The target is a monooxygenase from Bacillales.

Target sequence: MSAITINAILTAKPGKEDLLLKELQAVLEPSRAEAGCVQYVLHESMEKQGVFVFYEIWKDEEALKAHVEADHYKNYREKTADLVAERQVFRLRQI

Starting minibinder: SEELADELIDDIAKKDKWFLIDYLLDIFPLSKEQLKRVIRVIDRMLENHKDRPQAQKELKRDKARAERRLR

The predicted pose of the binder on its target:
């Protein structure tokens, strides 16, 4: 089993940037506490207001499945559904 | 794996986690049979969430994505 690298890019709706950031920050510690979490880091774009990026590393697919089934993940998705204009998620392999 | 993807599809459908369809499509390699099942799950969720505009928008987009992967 190999580690899984995820980039999740979220663009806030106009006027929702601070609200979105608050919810993104709130999911960090619970996600980092998951046994399968290798890394879970939030970045903001230096050029585009309201664009945020999660950089995540999970031990394997079981860890990733556990993450998306967790209550803190469900809560984060529910609270941000109306704050996000665009969400893109990539599963990545280093080249 | 195919088995983990099946388990996630089952959980999404059983617990009505409409917001996870995009994640499933982005992250897991799905077989044609799994994609057909995902489309059926999306159709059920569209009925369950008629009063939720964001869910309607995302589920319709995800359905189109799944249909394109079937060719």
């Amino acid at each position: 089993m190999s580690a899984i690298t995820i980039n999740a890019i979220l663009t806030a709706k106009p006027g929702k940037e601070d609200l979105l950031l608050k919810e993104l920050q709130a999911v960090l510690e619970p996600s980092r506490a998951e046994a399968g979490c290798v890394q879970y880091v939030l970045h903001e774009s230096m050029e585009k207001q309201g664009v945020f990026v999660f950089y995540e590393i999970w031990k394997d697919e079981e860890a990733l499945k556990a993450h998306v089934e967790a209550d803190h993940y469900k809560n984060y998705r529910e609270k941000t559904a109306d704050l996000v204009a665009e969400r893109q998620v990539f599963r990545l392999r280093q080249i | 794996s195919e088995e983990l993807a099946d388990e996630l599809i089952d959980d999404i459908a059983k617990k009505d986690k409409w917001f996870l369809i995009d994640y499933l499509l982005d992250i897991f390699p799905l077989s044609k049979e799994q994609l057909k099942r995902v489309i059926r799950v999306i159709d059920r969720m569209l009925e369950n969430h008629k009063d939720r505009p964001q869910a309607q928008k995302e589920l319709k987009r995800d359905k189109a994505r799944a249909e394109r992967r079937l060719r």

All structures and binding effects here are computed, and would need experiments to confirm them.

## Design 1: E3R/P29E

What happens with E3R/P29E, in the binder's first helix and a loop?

Result: The pair is predicted to improve binding and becomes the running best. Arg3 forms a salt bridge with target Glu62 that Glu3 could not. Position 29 has no lasting contact either way, so the bridge is the likelier cause.

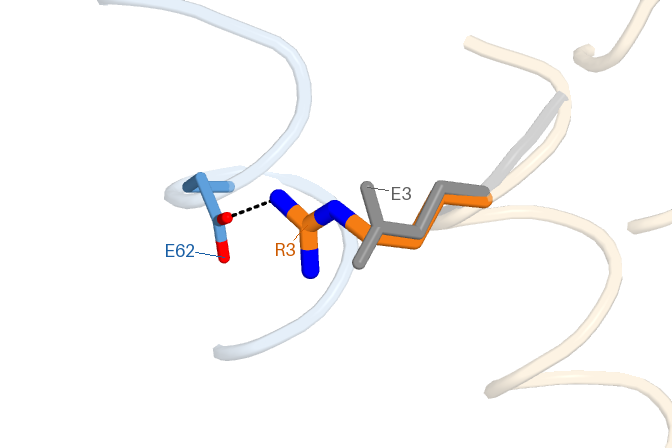
E3R beside target Glu62, with the old side chain gray, the new one orange and the target's residue blue. In every panel, a dashed line is a polar contact in that particular model; only those that persist from model to model count as bonds in the text.

## Design 2: R3E/D11S

How does R3E/D11S fare in helix 1?

Result: Predicted binding is about the same, so the running best stands. The bridge to target Glu62 disappears, while Ser11 replaces a like-charge encounter with target Glu69 with a hydrogen bond. The two effects may cancel.

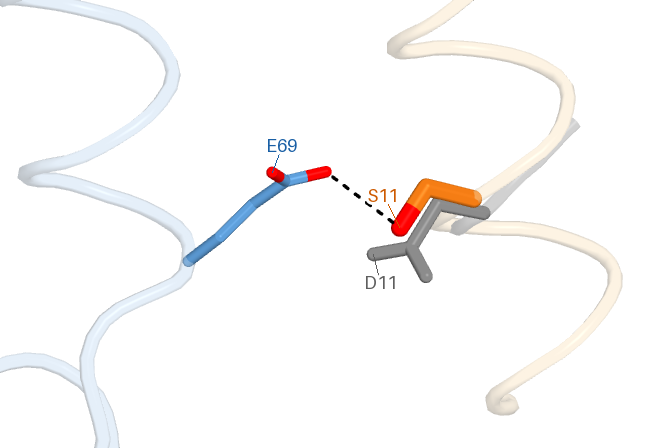
D11S beside target Glu69.

## Design 3: I27L/E58A

What does I27L/E58A do in helices 2 and 4?

Result: It is expected to hurt and is dropped. Leu27 keeps isoleucine's contacts with target Leu64, Val89 and Arg91 and adds Ile6, while Ala58 gives up a faint contact with target Ala81. These changes do not readily explain the decline.

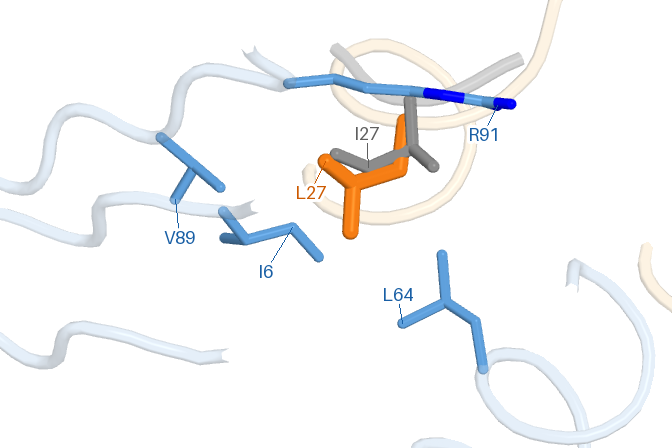
I27L among target Ile6, Leu64, Val89 and Arg91.

## Design 4: Y23D

What if Y23D swaps an aromatic ring for an acid in helix 2?

Result: The mutation is predicted to boost binding greatly and is carried forward. Tyr23 rested against target Leu64, Val68 and Val89. Asp23 instead hydrogen-bonds to target Tyr73 and forms salt bridges with Arg77 and Arg87. Its carboxylate appears to suit this positive patch well enough to outweigh the lost hydrophobic contacts. Binder Asp11 and Leu20 also pick up target Lys74.

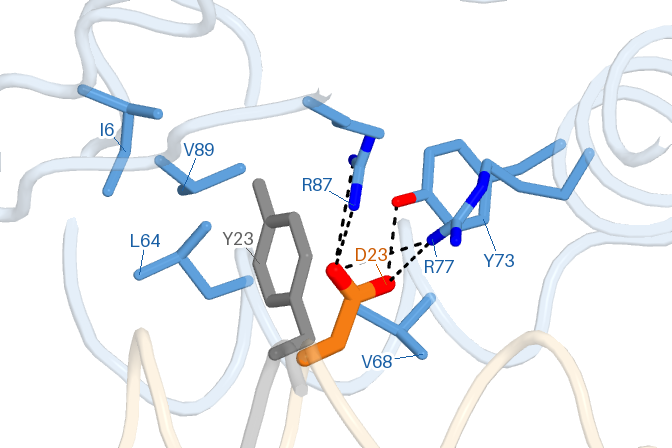
Y23D with target residues including Leu64, Val68, Tyr73, Arg77 and Arg87.

## Design 5: F19K/D23F

How does helix 2 respond to F19K/D23F?

Result: The calculation strongly disfavors the pair, which is discarded. Phe19 lay against target Lys74, Arg77 and Glu78, and Asp23 paired with the target's arginines. The new binder cannot be placed reliably, so its contacts are unknown. Adding a positive charge and removing a negative one plausibly conflicts with this basic surface.

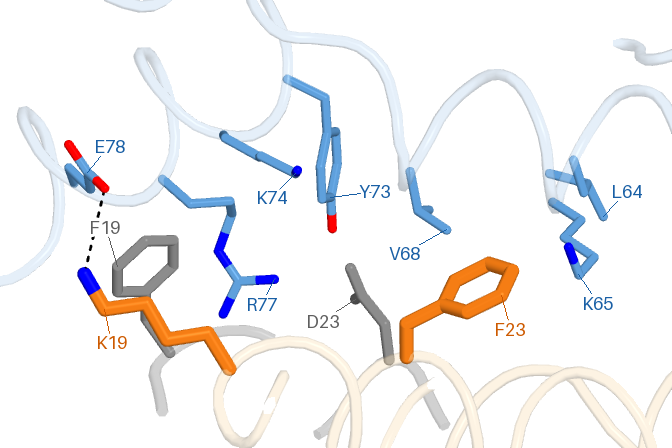
F19K/D23F with target residues including Tyr73, Lys74, Arg77 and Glu78.

## Design 6: K15W/Q54Y

What comes of adding aromatics to helices 1 and 4 with K15W/Q54Y?

Result: This is predicted to impair binding severely, and neither mutation stays. Trp15 removes a like charge near target Lys74 but finds no partner, and binder Asp11 and Leu20 lose that lysine. Gln54 hydrogen-bonded to target Lys13 and touched Asp82, whereas Tyr54 moves to Ala81, which binder Trp18 no longer reaches. Either bulky ring could be unsettling its neighbors.

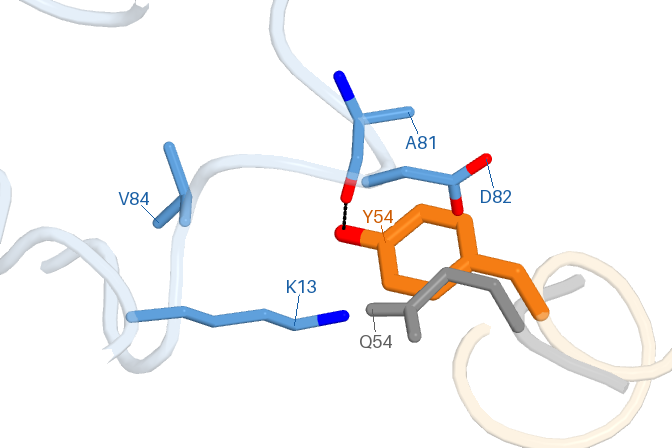
Q54Y near target Lys13, Ala81, Asp82 and Val84.

## Design 7: L8I/F19W

What is the effect of L8I/F19W, in helices 1 and 2?

Result: It is expected to hurt considerably, leaving the running best unchanged. Ile8 touches target Lys65 in place of Val68 and Glu69. Trp19 still meets target Lys74 and Arg77, but loses Glu78 and the backbone hydrogen bond to Arg77. Both replacements are hydrophobic, which suggests that shape matters at one or both sites.

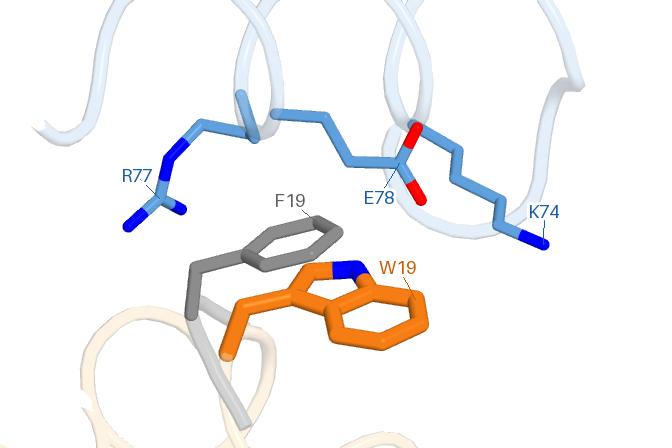
F19W beside target Lys74, Arg77 and Glu78.

## Design 8: D23S

What happens when D23S puts a neutral, polar residue in helix 2?

Result: Serine is predicted to diminish binding sharply, so Asp23 stays. Ser23 hydrogen-bonds to target Tyr73 and Arg77, but the salt bridges to Arg77 and Arg87 vanish, as do several contacts with target Lys74. This lone mutation suggests that position 23 needs the charge itself.

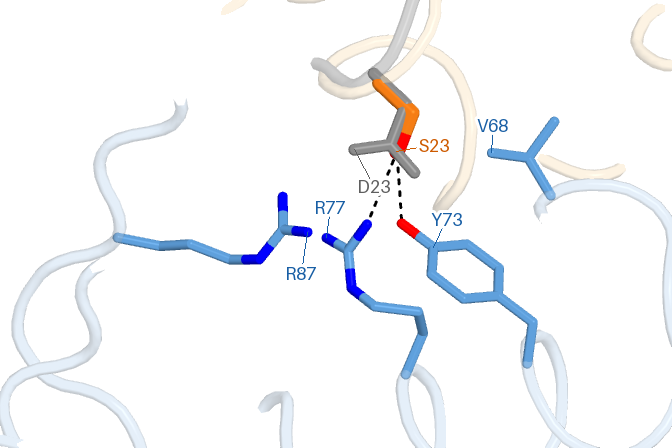
D23S among target Val68, Tyr73, Arg77 and Arg87.

## Design 9: E7I/F19Y

How does E7I/F19Y play out in helices 1 and 2?

Result: The pair is heavily disfavored by the calculation and set aside. Ile7 loses glutamate's salt bridge to target Lys65, and Tyr19 trades target Lys74 for Ala81. Binder Leu4 and Leu8 also shed contacts, hinting that helix 1 loosens.

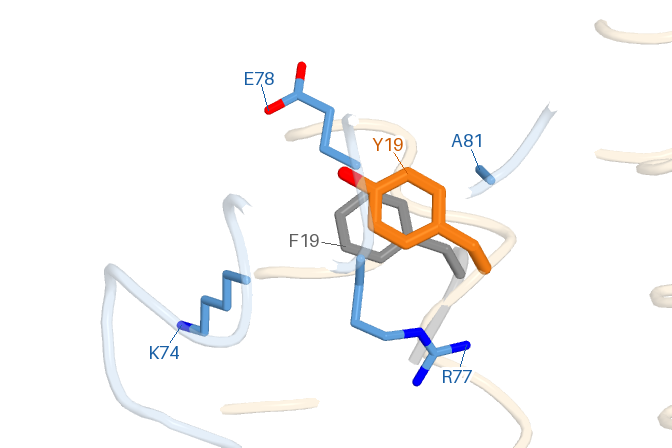
F19Y beside target Lys74, Arg77, Glu78 and Ala81.

## Design 10: E7W

What does E7W alone do in helix 1?

Result: Tryptophan is predicted to impair binding greatly, and Glu7 is retained. Trp7 lies against target Lys65 and Glu69 but cannot form the salt bridge to Lys65, and binder Leu8 loses target Glu69. Extra surface seems a poor substitute for the acid.

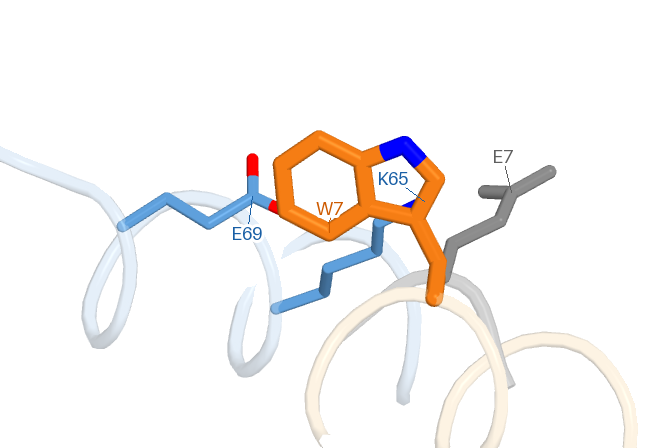
E7W near target Lys65 and Glu69.

## Design 11: L8A/F19Y

What follows from L8A/F19Y, in helices 1 and 2?

Result: The combination is expected to hurt badly and is not kept. Ala8 only grazes target Glu69, where leucine covered both Val68 and Glu69. Tyr19 again leaves target Lys74 for Ala81, and binder Leu4 again loses target Glu61 and Glu62. The repeat casts suspicion on tyrosine, though it never appears alone.

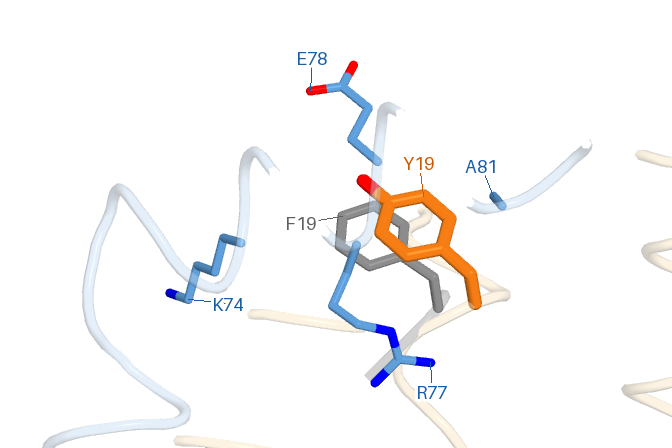
F19Y with target Lys74, Arg77, Glu78 and Ala81.

## Design 12: L20M/R52Y

Where does L20M/R52Y, in helix 2 and a loop, leave the binder?

Result: It is predicted to diminish binding, so the running best holds. Met20 keeps leucine's contacts with target Tyr73, Lys74 and Arg77, while Tyr52 turns a salt bridge with target Asp82 into a hydrogen bond. That exchange, or the contacts lost by binder Leu4 and Glu7, may be responsible.

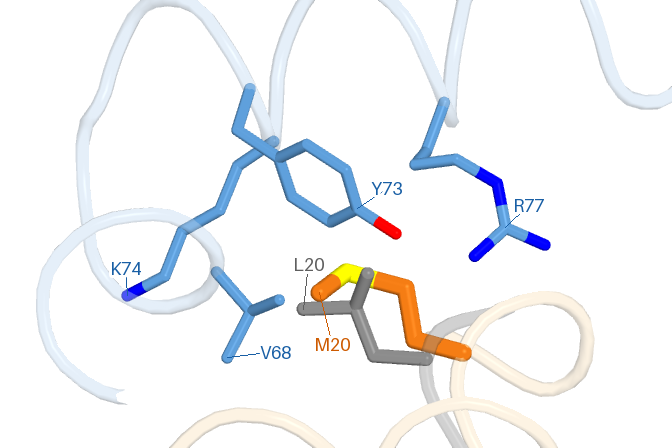
L20M among target Val68, Tyr73, Lys74 and Arg77.

## Design 13: E7A/L8N

What if E7A/L8N changes adjacent residues in helix 1?

Result: The calculation disfavors this design, and it is dropped. Ala7 gives up the bridge to target Lys65, and Asn8 hydrogen-bonds to target Glu69 but leaves Val68. The binder shifts and its Leu4 loses contact, suggesting that the original pair helps seat the helix.

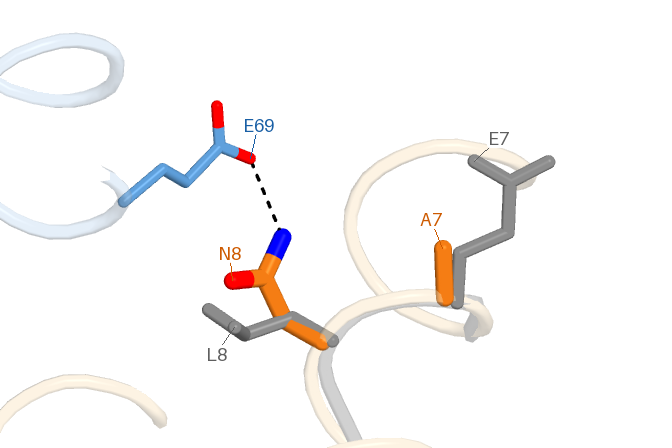
E7A/L8N near target Glu69, with the old binder superimposed on the new pose.

## Design 14: L4V/K17D

How does L4V/K17D fare in helix 1 and the following loop?

Result: The pair is expected to help and joins the running best. Val4 keeps leucine's contacts with target Glu61, Glu62 and Lys65. Lys17 merely brushed target Glu78, whereas Asp17 forms a salt bridge with target Lys74, and binder Asp11 switches from that lysine to Lys65. Better charge pairing is a plausible cause, though neither mutation is isolated.

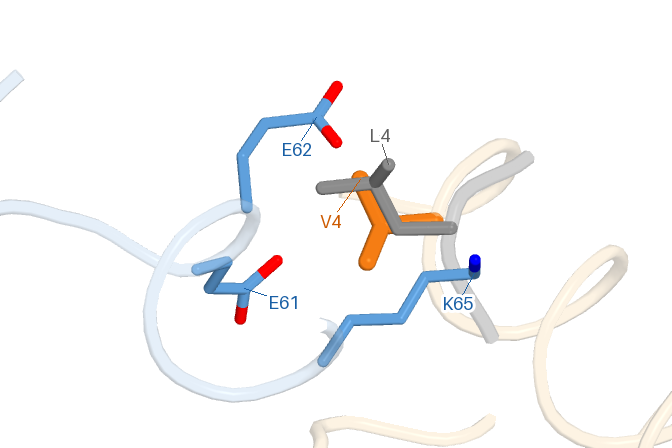
L4V beside target Glu61, Glu62 and Lys65.

## Design 15: F19E

What happens when F19E adds another acid to helix 2?

Result: Glutamate is predicted to impair binding, so Phe19 remains. Glu19 holds none of the ring's contacts with target Lys74, Arg77 and Glu78, and binder Asp22 loses its bridge to target Arg87. The ring probably uses the nonpolar stems of these charged side chains, a job an acid does poorly.

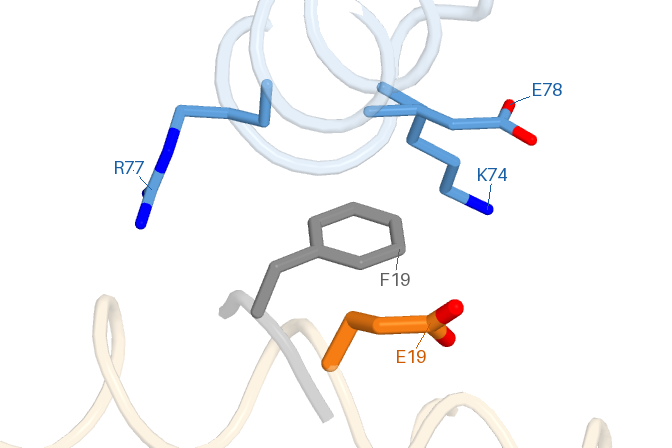
F19E near target Lys74, Arg77 and Glu78.

## Design 16: A5S/R65Q

What does A5S/R65Q do in helices 1 and 4?

Result: The calculation favors it, and both mutations are kept. Neither position steadily touches the target before or after, so direct contacts do not explain the gain. Elsewhere, binder Ile27 settles against target Arg91 and binder Phe28 against target Val68, while a few other contacts fade.

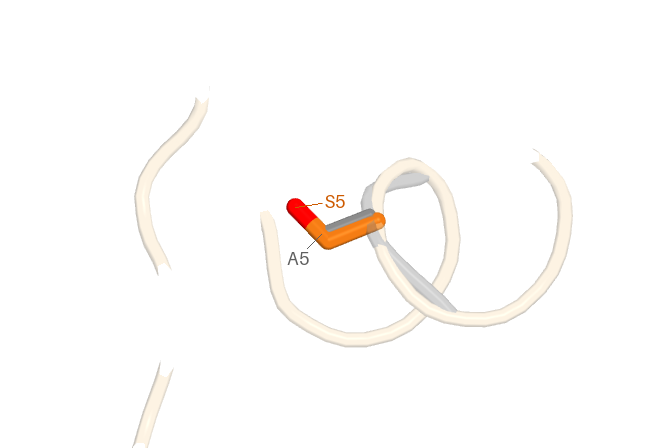
A5S, with no target residue close enough to draw.

## What this target wants

The overall best is design 16, which carries E3R/L4V/A5S/K17D/Y23D/P29E/R65Q. It is predicted to bind far better than the start, with a confidently modelled interface.

Final sequence: SERVSDELIDDIAKKDDWFLIDDLLDIFELSKEQLKRVIRVIDRMLENHKDRPQAQKELKRDKAQAERRLR

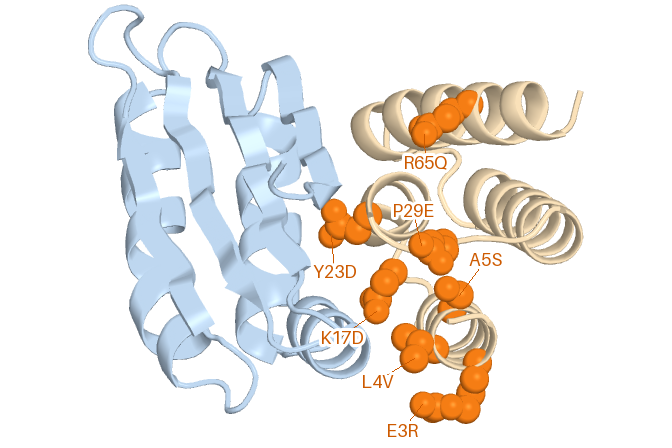
The final complex, with the target pale blue, the binder pale orange and the mutated side chains as orange spheres.

Above all, the predictions favor aspartate at binder position 23, hydrogen-bonded to target Tyr73 and sharing target Arg77 and Arg87 with binder Asp22. Nearby they prefer phenylalanine at 19, since every design replacing it fares worse, although only glutamate is tried alone. The best model also sets binder Leu20 against target Tyr73 and Lys74, and the hydrophobic Ile27 and Phe28 over target Ile6, Leu64, Val68 and Val89.

Along helix 1 and the next loop, the predictions favor matched charges: binder Glu7 with target Lys65 and, on evidence from paired mutations, binder Arg3 with target Glu62 and binder Asp17 with target Lys74. Valine or leucine at 4 and leucine at 8 appear to keep that helix seated.

The calculations argue against removing the acids at 7 and 23 or putting a charge at 19. Less certainly, they also disfavor a larger ring at 19, replacing Leu8, and aromatics at both 15 and 54.